The surface this binder covered on Arabidopsis thaliana pyridoxal reductase, PLR1, was made mostly of loops. They presented aromatic and aliphatic side chains with polar groups among them, and a helical stretch added a leucine-rich patch.

The target's sequence was: CSNNTSNITTFKPLKLPLFWPWQKVKMGPLSVSPMGFGTWAWGNQLLWGYQTSMDDQLQQAFELALENGINLFDTADSYGTGRLNGQSERLLGKFIKESQGLKGKQNEVVVATKFAAYPWRLTSGQFVNACRASLDRLQIDQLGIGQLHWSTASYAPLQELVLWDGLVQMYEKGLVRAVGVSNYGPQQLVKIHDYLKTRGVPLCSAQVQFSLLSMGKEQLEIKSICDELGIRLISYSPLGLGMLTGKYSSSKLPTGPRSLLFRQILPGLEPLLLALSEIAKKRGKTMPQVAINWCICKGTVPIPGIKSVRHVEDNLGALGWKLTNDEQLQLEYAAKESPKSMIQNIFQTR

We began with this 93-residue minibinder: MKIRVEIRVESDDPEVLRYIALLIKWLVEEISKKYGVKVEVEIEERDGELRIRVEIEGDNPEALEKALEELEFRILYLAFELGAEVEIRIERE

Structure prediction before any mutation:
Amino acid sequence: CSNNTSNITTFKPLKLPLFWPWQKVKMGPLSVSPMGFGTWAWGNQLLWGYQTSMDDQLQQAFELALENGINLFDTADSYGTGRLNGQSERLLGKFIKESQGLKGKQNEVVVATKFAAYPWRLTSGQFVNACRASLDRLQIDQLGIGQLHWSTASYAPLQELVLWDGLVQMYEKGLVRAVGVSNYGPQQLVKIHDYLKTRGVPLCSAQVQFSLLSMGKEQLEIKSICDELGIRLISYSPLGLGMLTGKYSSSKLPTGPRSLLFRQILPGLEPLLLALSEIAKKRGKTMPQVAINWCICKGTVPIPGIKSVRHVEDNLGALGWKLTNDEQLQLEYAAKESPKSMIQNIFQTR
Amino acid sequence: MKIRVEIRVESDDPEVLRYIALLIKWLVEEISKKYGVKVEVEIEERDGELRIRVEIEGDNPEALEKALEELEFRILYLAFELGAEVEIRIERE
């Protein structure tokens, strides 16, 4: 404290963007909370251990997110394993419909879903029908964002043009308020942006794996293109499938198929995990909160998963504060020192 | 030097299995180009199960290990995205 405070009676108003849920960010024509939630775990028996007995807790977690100002929920028509195909959308629709806090306001929730680029979706009409099927499972009349889940440019480029026309039709028919893409690399992102623009359809969002484990040259190039073109980047897997939580170590791996990925990557992450732990302790936060806050600091909208009330409570703690520039650089330096990082989804293009 | 990989993928949806098989064929060609290794793949589809046998061969042990690591990662992530069950078994010579 300066002794000059007796001679200075004014102070600057606090105008820092602290990432409170009511400080919405633009995503095309939409205003969304600075963090959303992903529903990949809803119906995923293999990776996330979903059982229907968990539905009540998932519903409570959804309500907690809403009560705390979150309005963006991301799902996909492919979410749900085996016989539970589409279950994520069905659960989200159920929770929206049953929510007491949303009575008369269901349209204030921004539902983002993704339509898989399956090989049997060969006409724009078939792709539009996929959107209608998602609306039926969700029990809503219009999506906030309809997203092409991945590009087919690398193996079926003619199909991709059909899917792009499908997105145009979804928009023109009013089935979606906005369109987006997922897993698009820098070159393909520019191409679809230009294609949609000539047809009067703004591309509002691009969704890729983006985290302290996935911030290499290509991911940063995608972010730069999004900034130039007015596209909001949505960060999926902001916690690296759990590697950034501090819950696991070389001697304490997750059960199931994630253990293979953790064995490859986790042994070299000690510098990053220590930096996360040090900053978390200093700020009175958890490691997940620091990792998610970093994604927001980079100008992305992260969508950590909803698996329980406890997870939502923790993730909400990523909001309302901001890492300093020095803390961001410390984390980024530690991440670059790690010998391995997450490899991108097979579908991510150039 | 050779590495053999056996991958089992299960799904209730035969169209998803067929799609995974096509993507894996594409993936192994990309890995072969990227790391300068020879890759042979055999794919058998039966009764809700996809069996994939991959043989990776080359003179550079580091390139073989990197190719194997990328193959494992991408197959697991692909199975996760499409809701398929996956098992991977690796045999090194």
């Amino acid at each position: 404290c300066s002794n000059n405070t007796s001679n200075i009676t004014t102070f600057k108003p606090l105008k820092l963007p602290l990432f409170w849920p009511w400080q919405k960010v633009k995503m095309g024509p939409l205003s969304v909370s600075p963090m959303g939630f992903g529903t990949w775990a809803w119906g995923n028996q293999l990776l996330w251990g979903y059982q229907t007995s968990m539905d009540d807790q998932l519903q409570q977690a959804f309500e907690l997110a809403l009560e705390n100002g979150i309005n963006l929920f991301d799902t996909a028509d492919s979410y749900g394993t085996g016989r539970l195909n589409g279950q994520s959308e069905r659960l989200l629709g159920k929770f929206i419909k049953e929510s007491q806090g949303l009575k008369g306001k269901q349209n204030e929730v921004v539902v983002a879903t993704k339509f898989a680029a399956y090989p049997w979706r060969l006409t724009s009409g078939q792709f539009v029908n996929a959107c209608r099927a998602s609306l039926d499972r969700l029990q809503i009349d219009q999506l906030g964002i309809g997203q092409l889940h991945w590009s087919t440019a690398s193996y079926a480029p003619l199909q991709e043009l059909v899917l792009w026309d499908g997105l145009v039709q979804m928009y023109e028919k009013g089935l979606v308020r906005a369109v987006g893409v997922s897993n698009y690399g820098p070159q393909q992102l520019v191409k679809i942006h230009d294609y949609l623009k000539t047809r009067g359809v703004p591309l509002c969002s691009a969704q890729v794996q983006f985290s302290l484990l996935s911030m290499g040259k290509e991911q940063l190039e995608i972010k730069s293109i999004c900034d130039e073109l007015g596209i909001r980047l949505i960060s999926y897997s902001p916690l690296g499938l759990g590697m950034l939580t501090g819950k696991y170590s070389s001697s304490k791996l997750p059960t199931g198929p994630r253990s293979l990925l953790f064995r490859q990557i986790l042994p070299g992450l000690e510098p990053l995990l220590l930096a996360l732990s040090e900053i978390a302790k200093k700020r009175g936060k958890t490691m997940p909160q620091v990792a998610i806050n970093w994604c927001i600091c980079k100008g992305t909208v992260p969508i950590p998963g909803i698996k329980s009330v406890r997870h939502v409570e923790d993730n909400l703690g990523a909001l309302g504060w901001k890492l300093t520039n020095d803390e961001q650089l410390q984390l980024e330096y530690a991440a670059k020192e790690s010998p391995k990082s997450m490899i991108q989804n097979i579908f991510q293009t150039r | 030097m050779k590495i053999r990989v056996e991958i089992r993928v299960e799904s209730d949806d035969p169209e998803v299995l067929r799609y995974i098989a096509l993507l894996i064929k594409w993936l192994v060609e990309e890995i072969s180009k990227k790391y300068g290794v020879k890759v042979e793949v055999e794919i058998e589809e039966r009764d809700g199960e996809l069996r994939i046998r991959v043989e990776i061969e080359g003179d550079n042990p580091e390139a073989l290990e990197k190719a194997l690591e990328e193959l494992e990662f991408r197959i697991l992530y692909l199975a996760f995205e499409l809701g398929a069950e996956v098992e991977i078994r690796i045999e090194r010579e």

The structures and binding effects were all model predictions, so experiments might tell a different story. At the outset, the binder's first helix lay against target residues including W120, Y155 and I346, while its second reached W40, L261 and the loop from K340 to F347.

The first mutant, E72L/L76M/F80W, changed the second helix. E72 had hydrogen-bonded to the target's Q264, L76 had rested on its L260 and L261, and F80 on its W40, L46 and L47. Predicted affinity increased, and this became the current lead. M76 added target P257, W80 kept W40 and L47, and L72 only grazed Q264. More hydrophobic coverage may have helped, though no single replacement could be credited.

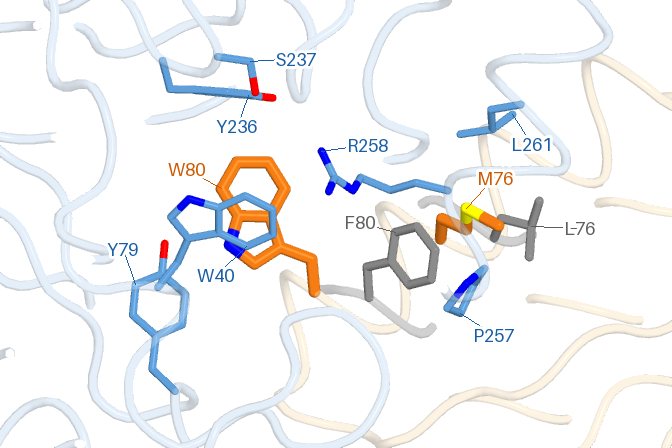
F80W and L76M are shown near target W40, P257 and L261, with old side chains gray, new ones orange and target residues blue. The close-ups each come from a single predicted structure, whose polar contacts are dashed; the discussion ignores those that don't recur across predictions.

In W80L/L82F, the outgoing tryptophan had touched target W40 and L47, and the outgoing leucine target W150. The pair was predicted to be severely damaging and was dropped. The model could not place the binder with confidence, leaving no contacts to explain why.

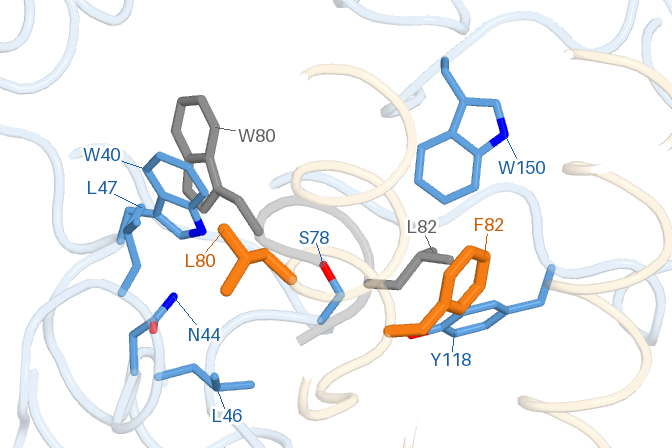
W80L and L82F appear with target W40, L47 and W150.

L78F/W80L combined the same replacement at 80 with one at L78, which had leaned on target I346 and F347. Predicted affinity was lower than the current lead's. F78 kept only I346, L80 traded target W40 for L46, and binder F73 lost target M342 and I343. The helix may have shifted, through either replacement or both.

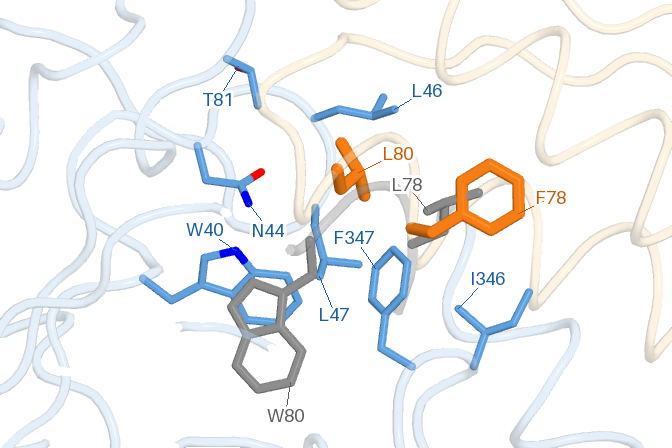
W80L and L78F are drawn with target W40, L46, I346 and F347.

Y19F/L22M took us to the first helix. Y19 had touched target Y118, P119 and W150 and hydrogen-bonded to Y155, while L22 had no lasting partner. The mutant was predicted to be advantageous, and both replacements were kept. F19 nestled against all those residues plus target F347, and M22 reached Y155. Nonpolar packing plausibly made up for the lost hydrogen bond.

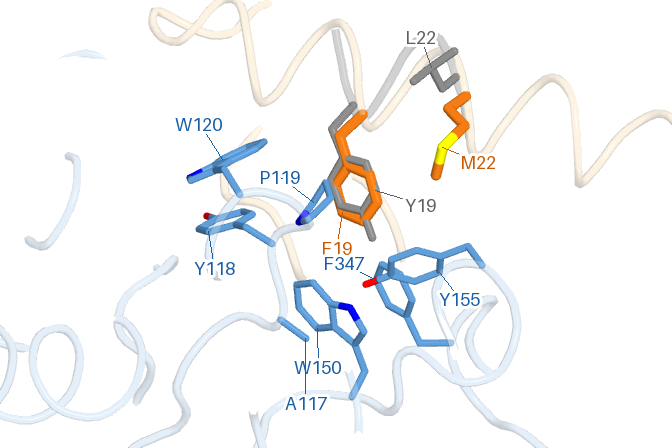
Y19F and L22M are shown among target Y118, P119, W150 and Y155.

F19Y/M22L/W80R reversed those two replacements and also removed the tryptophan, then lying against target W40, L47 and L241. Predicted affinity rose slightly, making this the current lead. R80 lay along target W40 and Y236, and binder M76 gained target L47 and R258. Since the reversals restored an earlier, less favored background, arginine was the likely source of the gain, perhaps because its long, flat-tipped side chain suits aromatic neighbors.

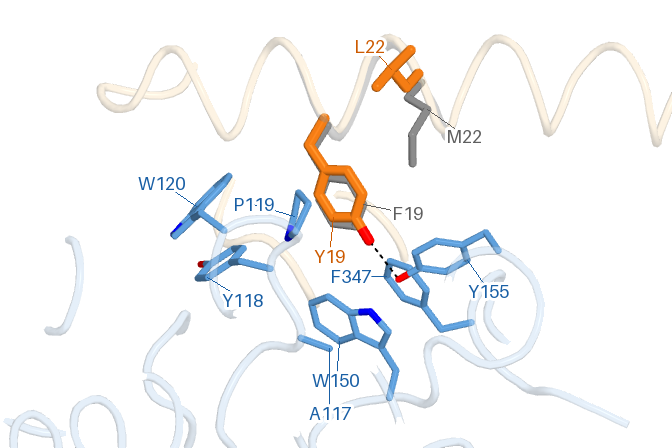
F19Y and M22L appear beside target P119, W150 and Y155.

Next came R80L/R89E, exchanging the arginine on target W40 and Y236 and a strand arginine with no stable target contact. It was predicted to be tolerated, without gain, so the current lead stood. L80 touched target W40 and L47, and E89 stayed uninvolved. Leucine's packing apparently could stand in for arginine's.

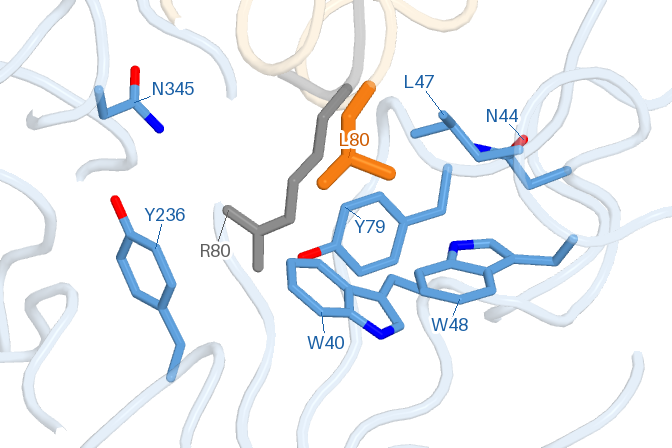
R80L is drawn with target W40, L47 and Y236.

F73W/R80L repeated that leucine and enlarged F73, which had sat against target L261, M342 and I343. By the model, this mutant was less likely to bind, and it was set aside. W73 kept those partners and added target L241, M243 and I265, but binder E69 and R92 both lost target Q264. With R80L tolerated earlier, suspicion fell on the tryptophan, whose bulk may have displaced its neighbors.

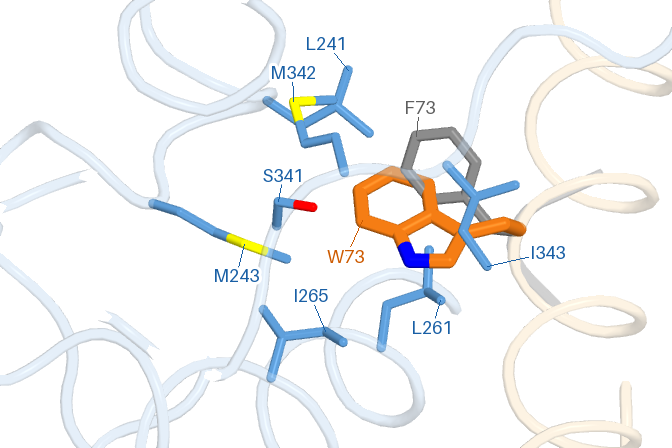
F73W is shown amid target L241, M243, L261, M342 and I343.

R80L/E81Q paired the leucine with a replacement at E81, whose side chain had hydrogen-bonded to target H149, N183 and N345. Predicted affinity decreased, and neither replacement was kept. Q81 retained the bond to N345 but lost those to H149 and N183, while L80 met target L47 and W48. Glutamine was the likelier culprit: its amide removes the charge and turns an acceptor into a donor, probably a poorer match for this polar site.

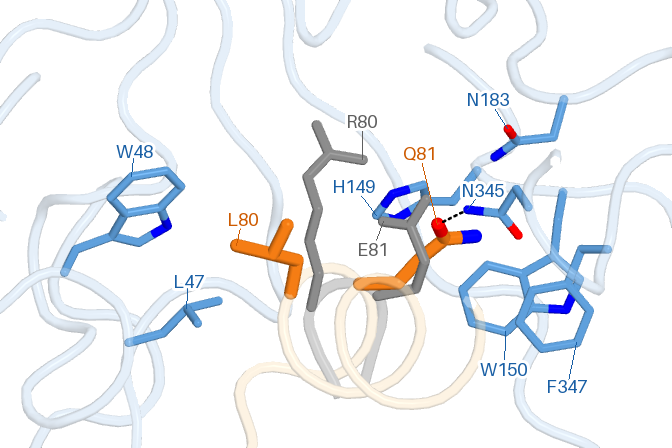
E81Q and R80L appear with target L47, H149, N183 and N345.

E49K/R80I altered a strand glutamate with no regular target partner and, again, the arginine on target W40 and Y236. Predicted affinity was about unchanged, and the current lead stayed. K49 found no partner either, while I80 touched target W40 and L47, suggesting once more that an aliphatic side chain could serve here.

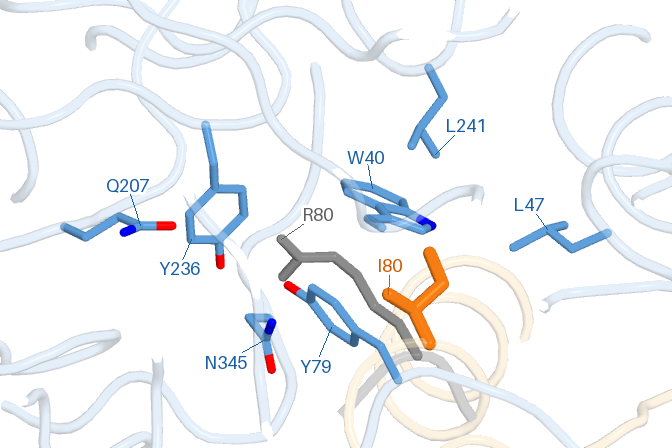
R80I is shown near target W40, L47 and Y236.

V16L/Y19F/E85D spanned the first helix and the fourth strand. V16 had touched target W120, and Y19 target P119 and Y155. E85 had contacted target Q45 and hydrogen-bonded to T81 and the L46 backbone. The combination was predicted to be helpful and became the current lead. L16 stayed on W120, D85 preserved those hydrogen bonds, and F19 spread across target Y118, P119, W150 and Y155. Binder R80 also gained a bond to target S237. Phenylalanine at 19 had now featured in two gains, suggesting a good aromatic fit, although it was never tested alone.

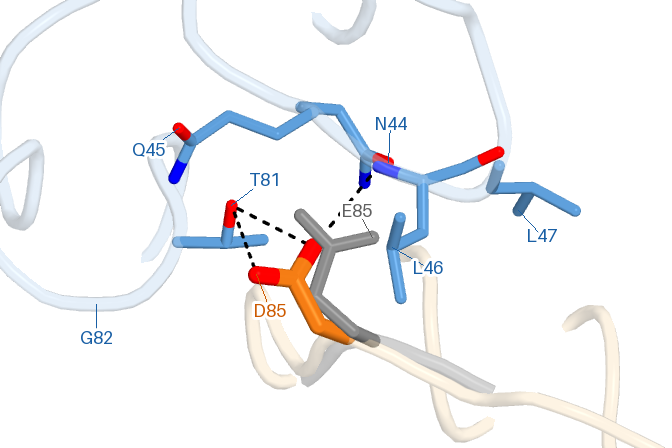
E85D is drawn beside target Q45, L46 and T81.

In L27M/V86I, the original leucine had rested on target I346, and the valine had just brushed target L46 and P257. The mutant was predicted to be harmless but no better, and was not adopted. M27 still met I346, and I86 only skimmed L46, so similar side chains seemed to do similar jobs.

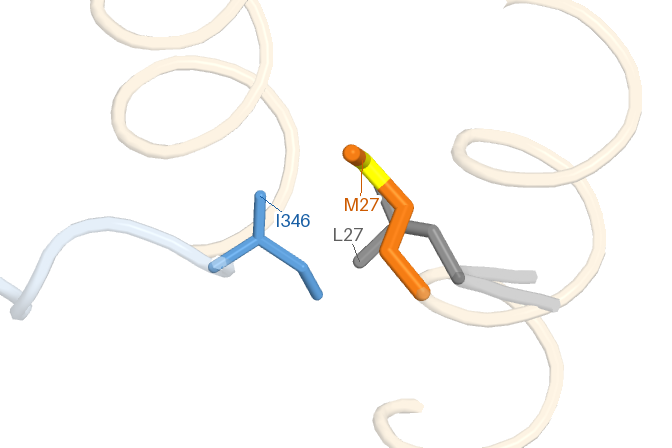
L27M appears next to target I346.

E15R/L27M/L78M reversed the charge of a residue lying on target W120 and replaced two leucines touching target I346. Predicted affinity hardly moved, leaving the current lead in place. R15 and M27 kept their partners, while M78 had no persistent contact. Either charge seemed acceptable at 15, and new packing elsewhere, including binder F19 on target F347, may have offset the losses.

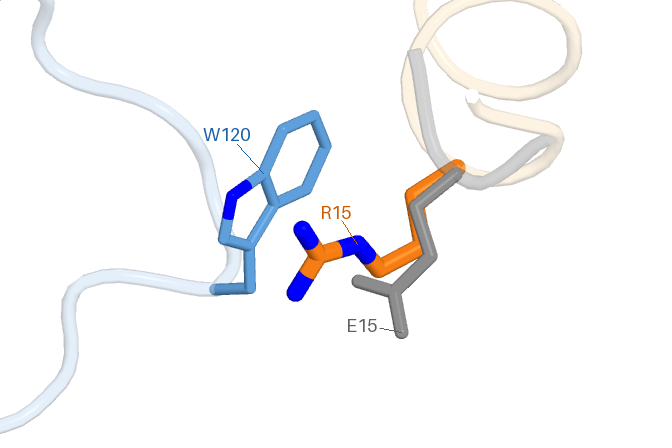
E15R is shown against target W120.

F19V/I88M replaced the ring among target Y118, P119, W150 and Y155, together with a strand isoleucine on target L260. This was predicted to be harmful and was discarded. V19 reached only P119, and M88 made just glancing contact with target P257 and L260. Valine was probably too small for the aromatic cluster, but looser packing at 88 could also have contributed.

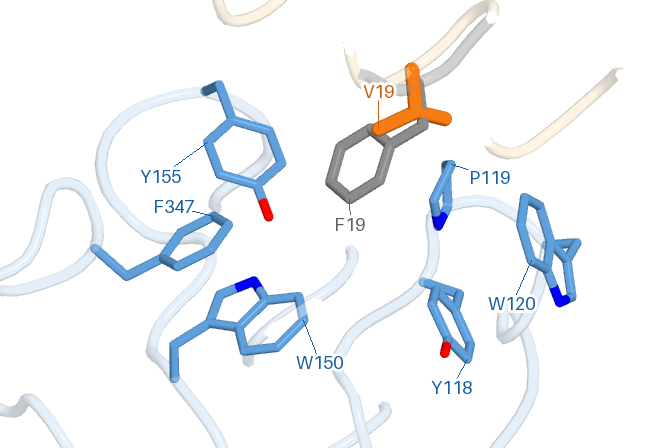
F19V is drawn among target Y118, P119, W150 and Y155.

L22R/E70M changed a leucine without a steady partner and a glutamate lying against target I343. By the model, binding was about as likely as before, and neither replacement was retained. R22 scarcely reached target P119, and M70 stayed on I343, so neither appeared to add much.

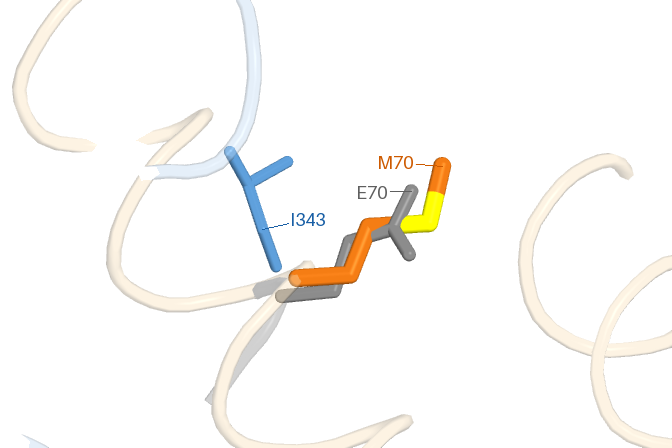
E70M appears beside target I343.

The best design overall therefore carried V16L/Y19F/E72L/L76M/F80R/E85D. Its predicted affinity was much higher than the starting design's, and its interface was modelled with confidence.

Its sequence was: MKIRVEIRVESDDPELLRFIALLIKWLVEEISKKYGVKVEVEIEERDGELRIRVEIEGDNPEALEKALEELLFRIMYLARELGADVEIRIERE

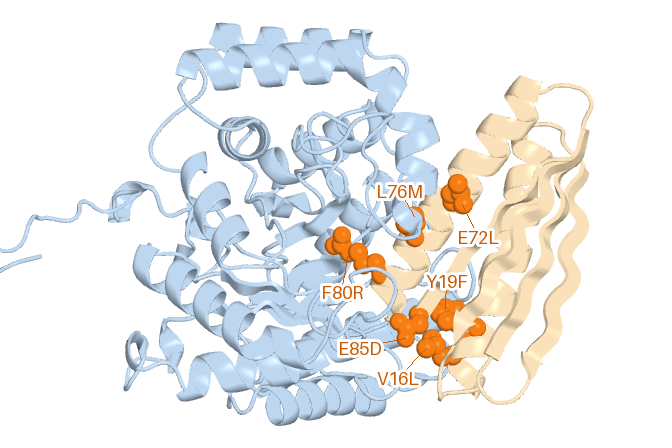
The whole final complex is shown with the target pale blue, the binder pale orange and side chains that differ from the start as orange spheres.

So what did this target want from a binder? The predictions favored an aromatic ring at binder position 19, facing target Y118, P119, W150 and Y155, with nonpolar L16 beside target W120. On the second helix, they favored hydrophobic L72, F73 and M76 over the target patch around L261. Polar groups completed the preferred interface: binder E81 bonded to target H149, N183 and N345, binder Y77, never varied, to target Q209 and S237, and binder D85 to target T81 and the L46 backbone. Position 80, against target W40, accepted arginine, leucine or isoleucine about equally.

The predictions argued against tryptophan at 73 and glutamine at 81. Less certainly, because each came with another replacement that could share the blame, they discouraged shrinking 19 to valine, placing methionine at 88, or putting phenylalanine at 78 or 82.